Nanobody mutations at the surface of a YlxP-like protein

The target was a YlxP-like protein from Actinomycetes, possibly a single domain of it. Its binding site was a largely hydrophobic face of beta strands, bordered by loops and a short helix.

Target sequence: MTGPTGRGRVHRDMWIGWIEFDYLLGDVHSLKQKRSVTKPLLAEIRRKFAVSAAEVDHLDLHRRAAIGVTAVSPDRAHLTELLDTVERFGADRPDIQLVATRRRQISSYDID

Starting nanobody: EVQLVESGGGLVRAGGSLRLSCAASLRISSNDTFIVGWFRQDPGKEREFVAAIDWSAGYTSYPDSVKGRFTISKDNARNAVYLQMNNLKPEDTAVYYCAVLRITLGGFSAKLYWGQGTQVTVSS

Structure prediction before any mutation:
């Protein structure tokens, strides 16, 4: 049998992925000024990709922001490709400095 | 804590339709996202993913086995998720479980909550 047959392709799992980008924002002196950088970035990520995104750390620091991204897919390979694309997007930011990236991917069967 | 209440299962002939409902108690926060959806399982078989919707973003996901036949939707006012199942086949017979996946972006964790299940039986 050389492809999916019968019931079609059966997906037991939902795959869950996370990326966290840790950014330095340069010459920013207020939380209002910080939001003028972070809000457009979050909006762009949500618009370009089928993901959820939020600022997840350094909330009270003017010059630093951690941007978290999460996505799900029944297709592991599709999720990996999506996370790869988001990671490249987050790293290719000439206007802010990326100091660290962290990433995790798990199956819903591994949740407890 | 998430509470789930399912309804809408039953017996239907092949080619027919059913609509499943799931009322979910969700507490929205900036660091959590919720994926609400459906899994199904026959006794002695593996659980199968059926459909999901991202509660805030609205993105939907389906495996090939149901794509084009099943539609998931949400009602924010009722905190409810629906699964419209059309053109049902005997192989769709299973217990259908509502599920909520709570994903925490900071901390890289997730938790999965299950309903009690509702039987769907599709006769030839």
């Amino acid at each position: 049998m050389t492809g999916p047959t019968g019931r079609g392709r059966v997906h037991r799992d939902m795959w869950i992925g996370w990326i966290e980008f840790d950014y330095l924002l340069g010459d920013v002196h207020s939380l209002k000024q910080k939001r003028s950088v972070t809000k457009p970035l979050l909006a762009e990520i949500r618009r370009k990709f089928a993901v959820s995104a939020a600022e997840v750390d350094h909330l009270d620091l003017h010059r630093r922001a951690a941007i978290g991204v999460t996505a799900v897919s029944p297709d592991r390979a599709h999720l990996t490709e999506l996370l790869d694309t988001v990671e490249r997007f987050g790293a290719d930011r000439p206007d802010i400095q990326l100091v660290a990236t962290r990433r995790r991917q798990i199956s819903s069967y591994d949740i407890d | 804590e998430v509470q789930l209440v399912e309804s809408g299962g039953g017996l239907v002939r092949a080619g027919g339709s059913l609509r499943l409902s799931c009322a979910a108690s969700l507490r929205i926060s900036s660091n959590d996202t919720f994926i609400v959806g459906w899994f199904r399982q026959d006794p002695g078989k593996e659980r199968e993913f059926v459909a999901a919707i991202d509660w805030s973003a609205g993105y939907t996901s389906y495996p090939d086995s149901v794509k084009g036949r099943f539609t998931i939707s949400k009602d924010n006012a009722r905190n409810a998720v629906y699964l419209q199942m059309n053109n049902l086949k005997p192989e769709d017979t299973a217990v259908y479980y509502c599920a909520v996946l709570r994903i925490t972006l900071g901390g890289f964790s997730a938790k999965l909550y299950w309903g009690q299940g509702t039987q769907v039986t599709v006769s030839s």

Residues are numbered sequentially along each chain, without an antibody numbering scheme. None of these binders was made or tested, so every structure and binding effect is a prediction.

At the start, the nanobody's third binding loop, CDR3, lay across the target's Ile16, Trp18 and Arg102 to Arg104. CDR1 and CDR2 reached the target's Ser52, and the framework met the loop around its Arg12. Each round mutated the working design, meaning the best so far.

Round 1 made T33L in CDR1 and F108Y in CDR3, and the target was predicted to be bound far worse than by the working design. The binder's Thr33 had hydrogen-bonded to the target's Ser52, which a leucine side chain cannot do. Binder Phe108 had covered the target's Trp18 to Glu20 and Arg102 to Arg104, with a backbone hydrogen bond to Arg104. In a shifted pose, tyrosine kept only Arg102. Either loss could have mattered.

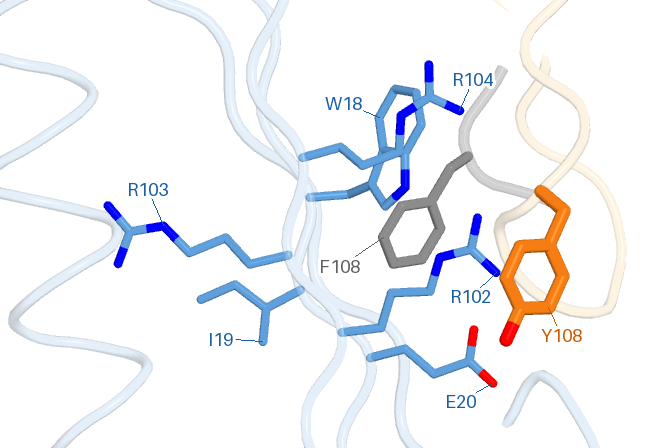
F108Y beside the target's Trp18, Glu20 and Arg102 to Arg104, with the old side chain gray, the new one orange and target residues blue. Only one of the repeated predictions is pictured each time, with dashes for its possible hydrogen bonds; a bond that most other predictions lack is treated as absent in the text.

When L101F and S109R were introduced into CDR3 in round 2, the modelled complex was weaker. Phenylalanine spread beyond the target's Ile16 to Met14, Ser108 and Ile111, while arginine found no stable partner. Binder residues Thr33 and Tyr59 lost hydrogen bonds, so the extra packing may have come at a cost elsewhere.

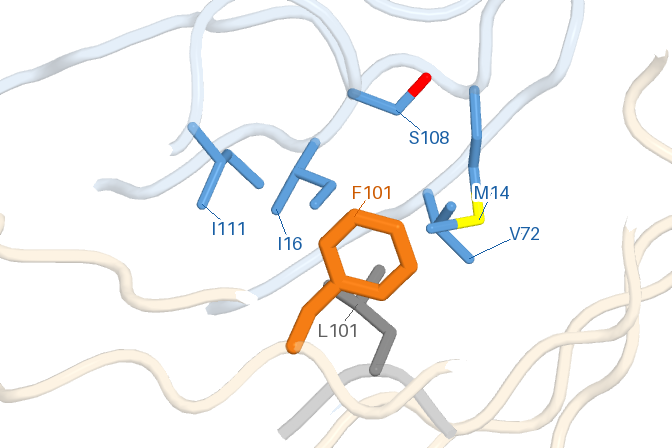
L101F with the target's Met14, Ile16, Ser108 and Ile111.

With L105G, F108L and A110T engineered into CDR3 in round 3, the target was expected to find the binder a far looser partner. Binder Leu105 had rested on the target's Ala53 and Gly68 to Thr70, and glycine left no side chain to cover them. The pose moved, the binder's Leu108 held only target Arg102, and its Thr110 lost target Ile111.

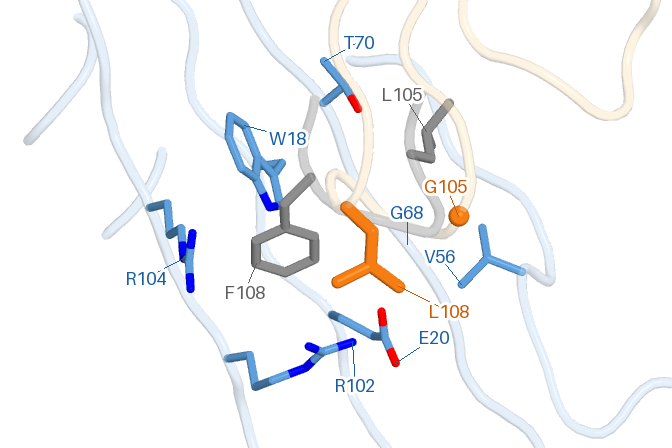
F108L and L105G with the target's Trp18, Gly68, Thr70 and Arg102.

Round 4 tried S61D, L101F and F108I: a far worse binder by prediction. No reliable pose emerged, so contacts could not explain the result. The mutations put a charge in CDR2 near the target's Pro74 and reshaped two hydrophobic side chains in CDR3.

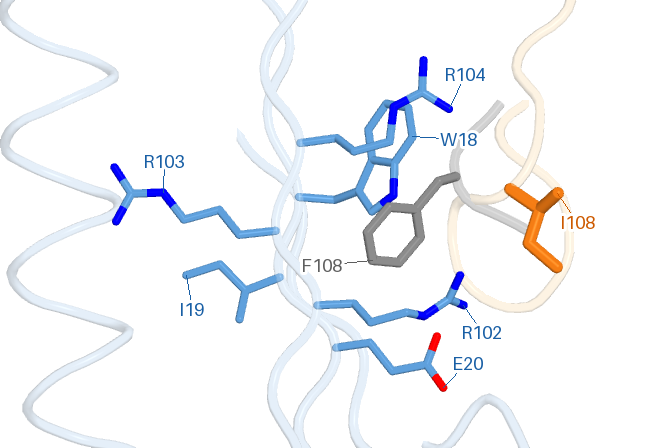
F108I with the target's Trp18 to Glu20 and Arg102 to Arg104.

Following L105W and F108L in round 5, the target was predicted to be bound better than by the working design. In a shifted pose, tryptophan spanned the target's Trp18, Ile19, Glu20, Val56 and Gly68 and made a backbone hydrogen bond to Arg102. Its broad ring plausibly bridged neighboring strands. Binder Leu108 kept the bond to target Arg104, although binder Thr33 left target Ser52. F108L had also appeared in round 3, so its effect may have depended on its neighbors. Both mutations were carried forward.

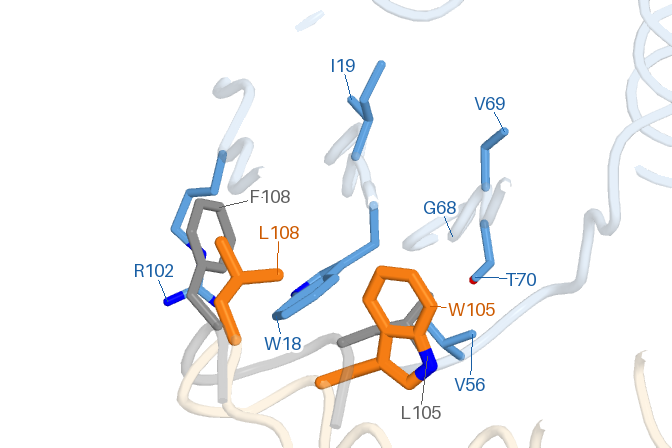
L105W and F108L with the target's Trp18, Val56, Gly68 and Arg102, the old binder laid onto the new pose.

When S30A, I35E and W105L were introduced in round 6, the computed complex was far weaker, with no trustworthy pose to interpret. Besides removing the tryptophan, this put a charge where CDR1's Ile35 had packed against the target's Thr70 and Val72. Burying a carboxylate there would probably be costly.

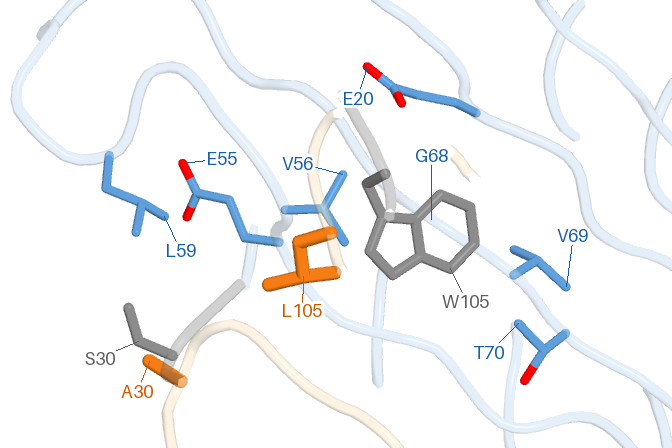
W105L and S30A with the target's Glu20, Val56, Leu59 and Gly68.

With N31D, S61Y and L108V in round 7, the target was expected to find the binder a far looser partner. Aspartate made no lasting contact, and tyrosine met the target's Val72 as serine had. The shorter valine lost target Arg103, while binder Trp105 lost target Ile19 and its bond to Arg102, suggesting that CDR3 sat less snugly.

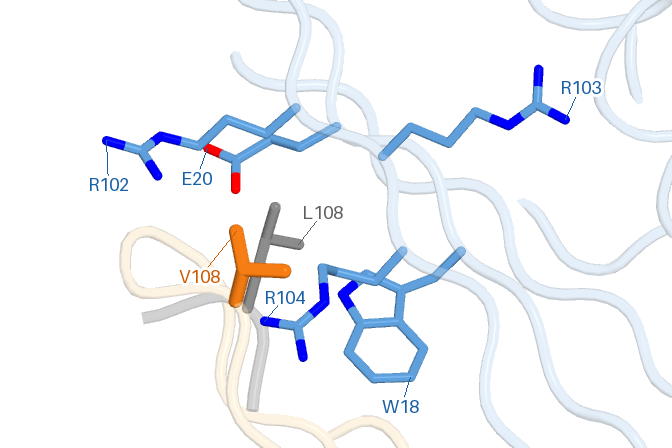
L108V with the target's Trp18 and Arg102 to Arg104.

Round 8 tried S30E and N31S in CDR1: a worse binder by prediction. Neither new residue held the target, though the old Asn31 had only grazed its Val56 and Leu59. Binder Tyr59 left target Ser52, while binder Glu46 gained a salt bridge to target Arg12. These small changes offered no clear explanation.

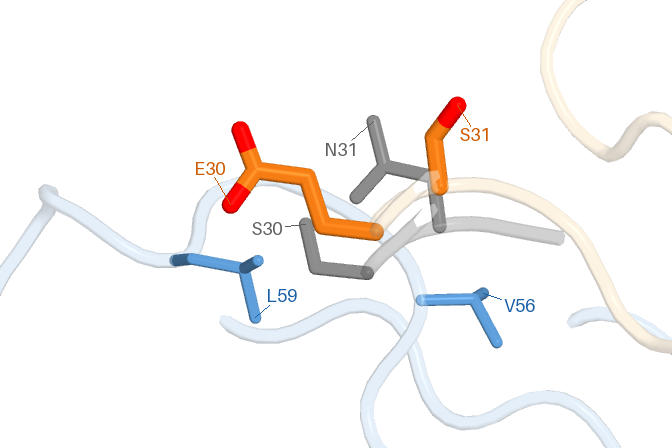
N31S and S30E with the target's Val56 and Leu59.

Following D54E, L108M and L112I in round 9, the target was predicted to be bound better than before. Glutamate in CDR2 kept aspartate's hydrogen bond to the target's Ser52. Methionine added packing against target Arg104, perhaps because its flexible chain could lie along the arginine's nonpolar stem. Isoleucine kept target Ile111 but lost Ser108. No mutation could be credited alone, and all three entered the working design.

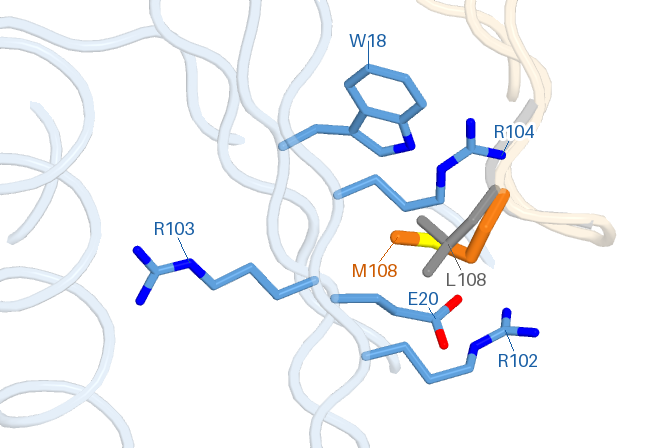
L108M with the target's Trp18 and Arg102 to Arg104.

When N31W and I112W were introduced in round 10, the modelled complex was far weaker. The binder's Trp31 found no steady partner, while its Trp112 reached beyond the target's Ile111 to Met14, Ile16 and Ser108. Binder Leu101 lost target Ile111 and binder Trp105 lost its bond to target Arg102, so the added bulk may have crowded CDR3.

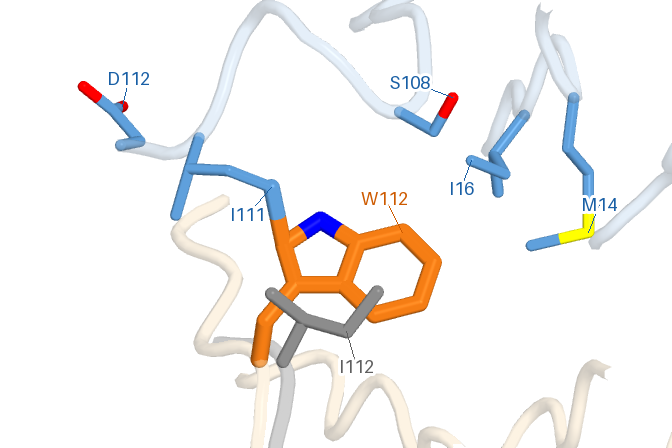
I112W with the target's Met14, Ile16, Ser108 and Ile111.

With L101M, W105M and A110F in round 11, the target was expected to find the binder a far looser partner. Binder Met101 added the target's Met14, and binder Phe110 traded target Trp18 for Ile16, Arg104 and Ile106. Methionine at 105 merely brushed target Val56, and losing the tryptophan's broad footprint was a likely cause.

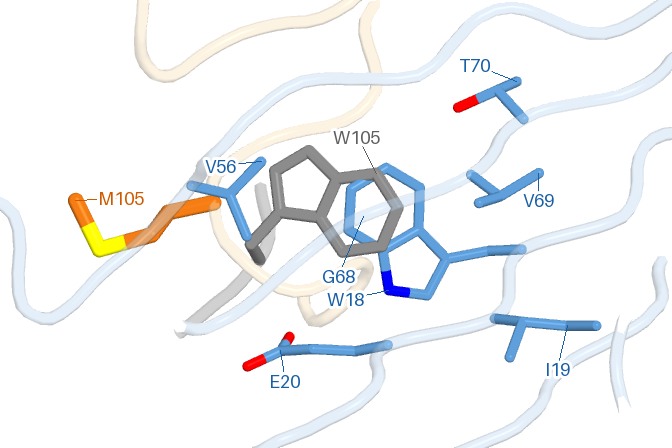
W105M with the target's Trp18, Glu20, Val56 and Gly68.

Round 12 tried W105F and M108P: a worse binder by prediction. Phenylalanine preserved much of the tryptophan's packing but lost the target's Ile19 and Val69 and the bond to Arg102. Proline, which has no backbone NH to donate, lost all of methionine's stable contacts, including the bond to target Arg104.

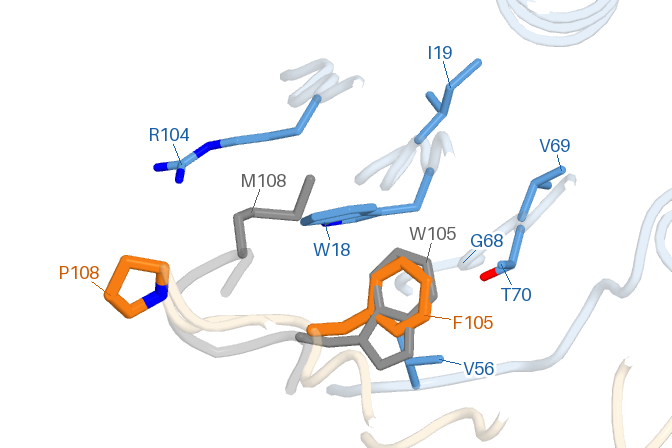
W105F and M108P with the target's Trp18, Ile19, Val69 and Arg104.

Following Y59N and S109T in round 13, the target was predicted to be bound about as well as by the working design, which stayed unchanged. In CDR2, asparagine exchanged tyrosine's packing on the target's Ala50 to Ser52 for a hydrogen bond to the Val51 backbone, possibly an even trade. Threonine, like serine, only skimmed target Trp18.

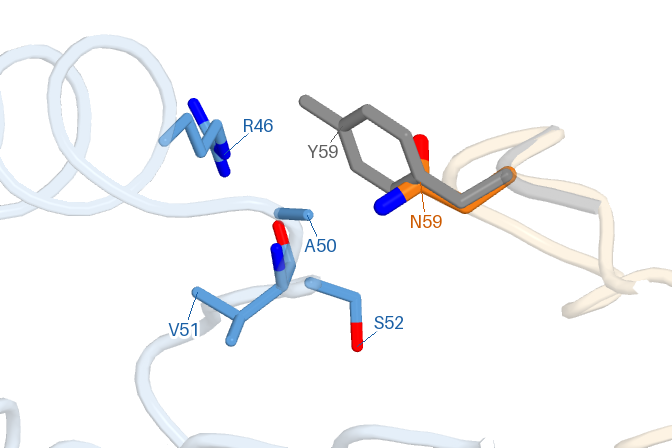
Y59N with the target's Ala50, Val51 and Ser52.

When N31S, I35N and A110V were introduced in round 14, the computed complex was weaker. Serine hardly reached the target, and valine kept alanine's contacts with its Trp18 and Ile111. Asparagine still met target Val72, but a polar amide probably suited that surface less well. Binder residues Tyr59, Ser61 and Leu101 also lost some packing.

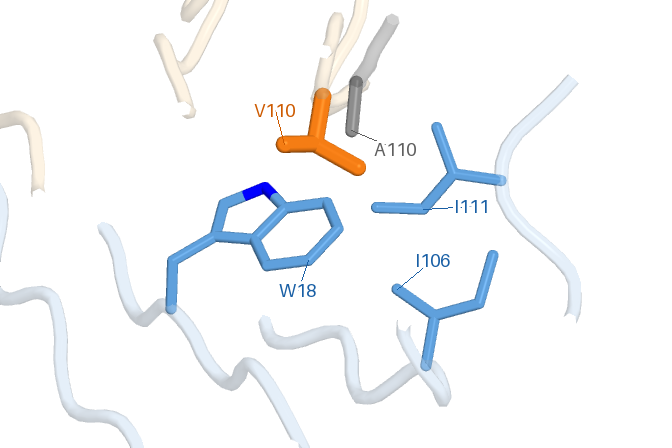
A110V with the target's Trp18, Ile106 and Ile111.

With N31L and A110W in round 15, the target was expected to find the binder a looser partner. Leucine packed on the target's Val56 and Leu59, and the new tryptophan added Arg104 and Ile106 to alanine's contacts. Yet binder Trp105 lost target Val69 and its bond to Arg102. As in round 10, new bulk coincided with a disturbance along CDR3.

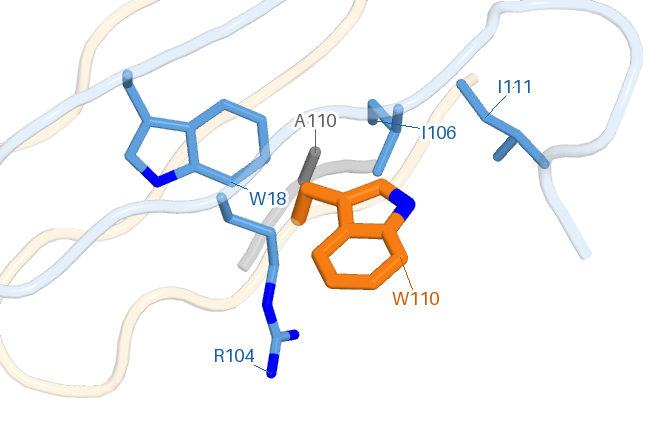
A110W with the target's Trp18, Arg104, Ile106 and Ile111.

Round 16 tried S30P and L101V: a better binder by prediction. Proline packed on the target's Leu59, where serine had made no steady contact, and may have stiffened CDR1. The smaller valine kept target Ile16 and Ile111, perhaps leaving room for binder Ile35, which gained target Ile16 and Thr70. Both mutations were kept.

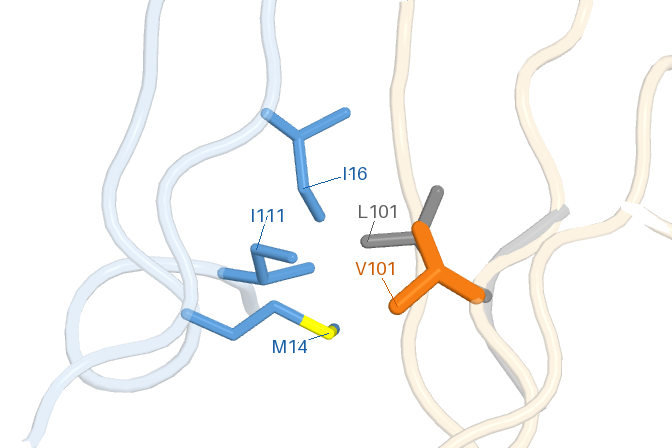
L101V with the target's Met14, Ile16 and Ile111.

That design was the best overall, with a confidently modelled interface and far better predicted binding than the start. It carried S30P, D54E, L101V, L105W, F108M and L112I.

Final nanobody: EVQLVESGGGLVRAGGSLRLSCAASLRISPNDTFIVGWFRQDPGKEREFVAAIEWSAGYTSYPDSVKGRFTISKDNARNAVYLQMNNLKPEDTAVYYCAVVRITWGGMSAKIYWGQGTQVTVSS

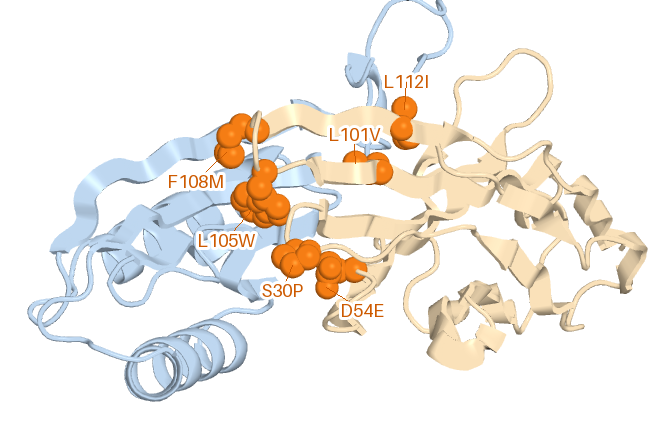
The final complex, with the target pale blue, the binder pale orange and side chains that differ from the start as orange spheres.

Because mutations always came in groups, preferences at single positions remained inferences. The predictions favored an interface carried by CDR3, with tryptophan at binder position 105 spanning the target's Trp18, Val56 and Gly68, and methionine or leucine at 108 lying along its Arg102 to Arg104. Both positions also supplied backbone hydrogen bonds. Around them, compact hydrophobic residues were favored: the binder's Val101, Ile103, Ala110 and Ile112 over the target's Ile16, Trp18 and Ile111.

Outside CDR3, the predictions favored the binder's Ile35 against target Val72, its Pro30 against target Leu59, and an acidic residue at 54 bonding to target Ser52. Framework Phe49 paired its backbone with target Arg12, while binder position 59 appeared tolerant. The changes to avoid, on these predictions, were shrinking binder residue 105, putting proline or a beta-branched residue at 108, making 35 polar, and adding large rings at 101, 110 or 112, where extra contacts came with losses elsewhere.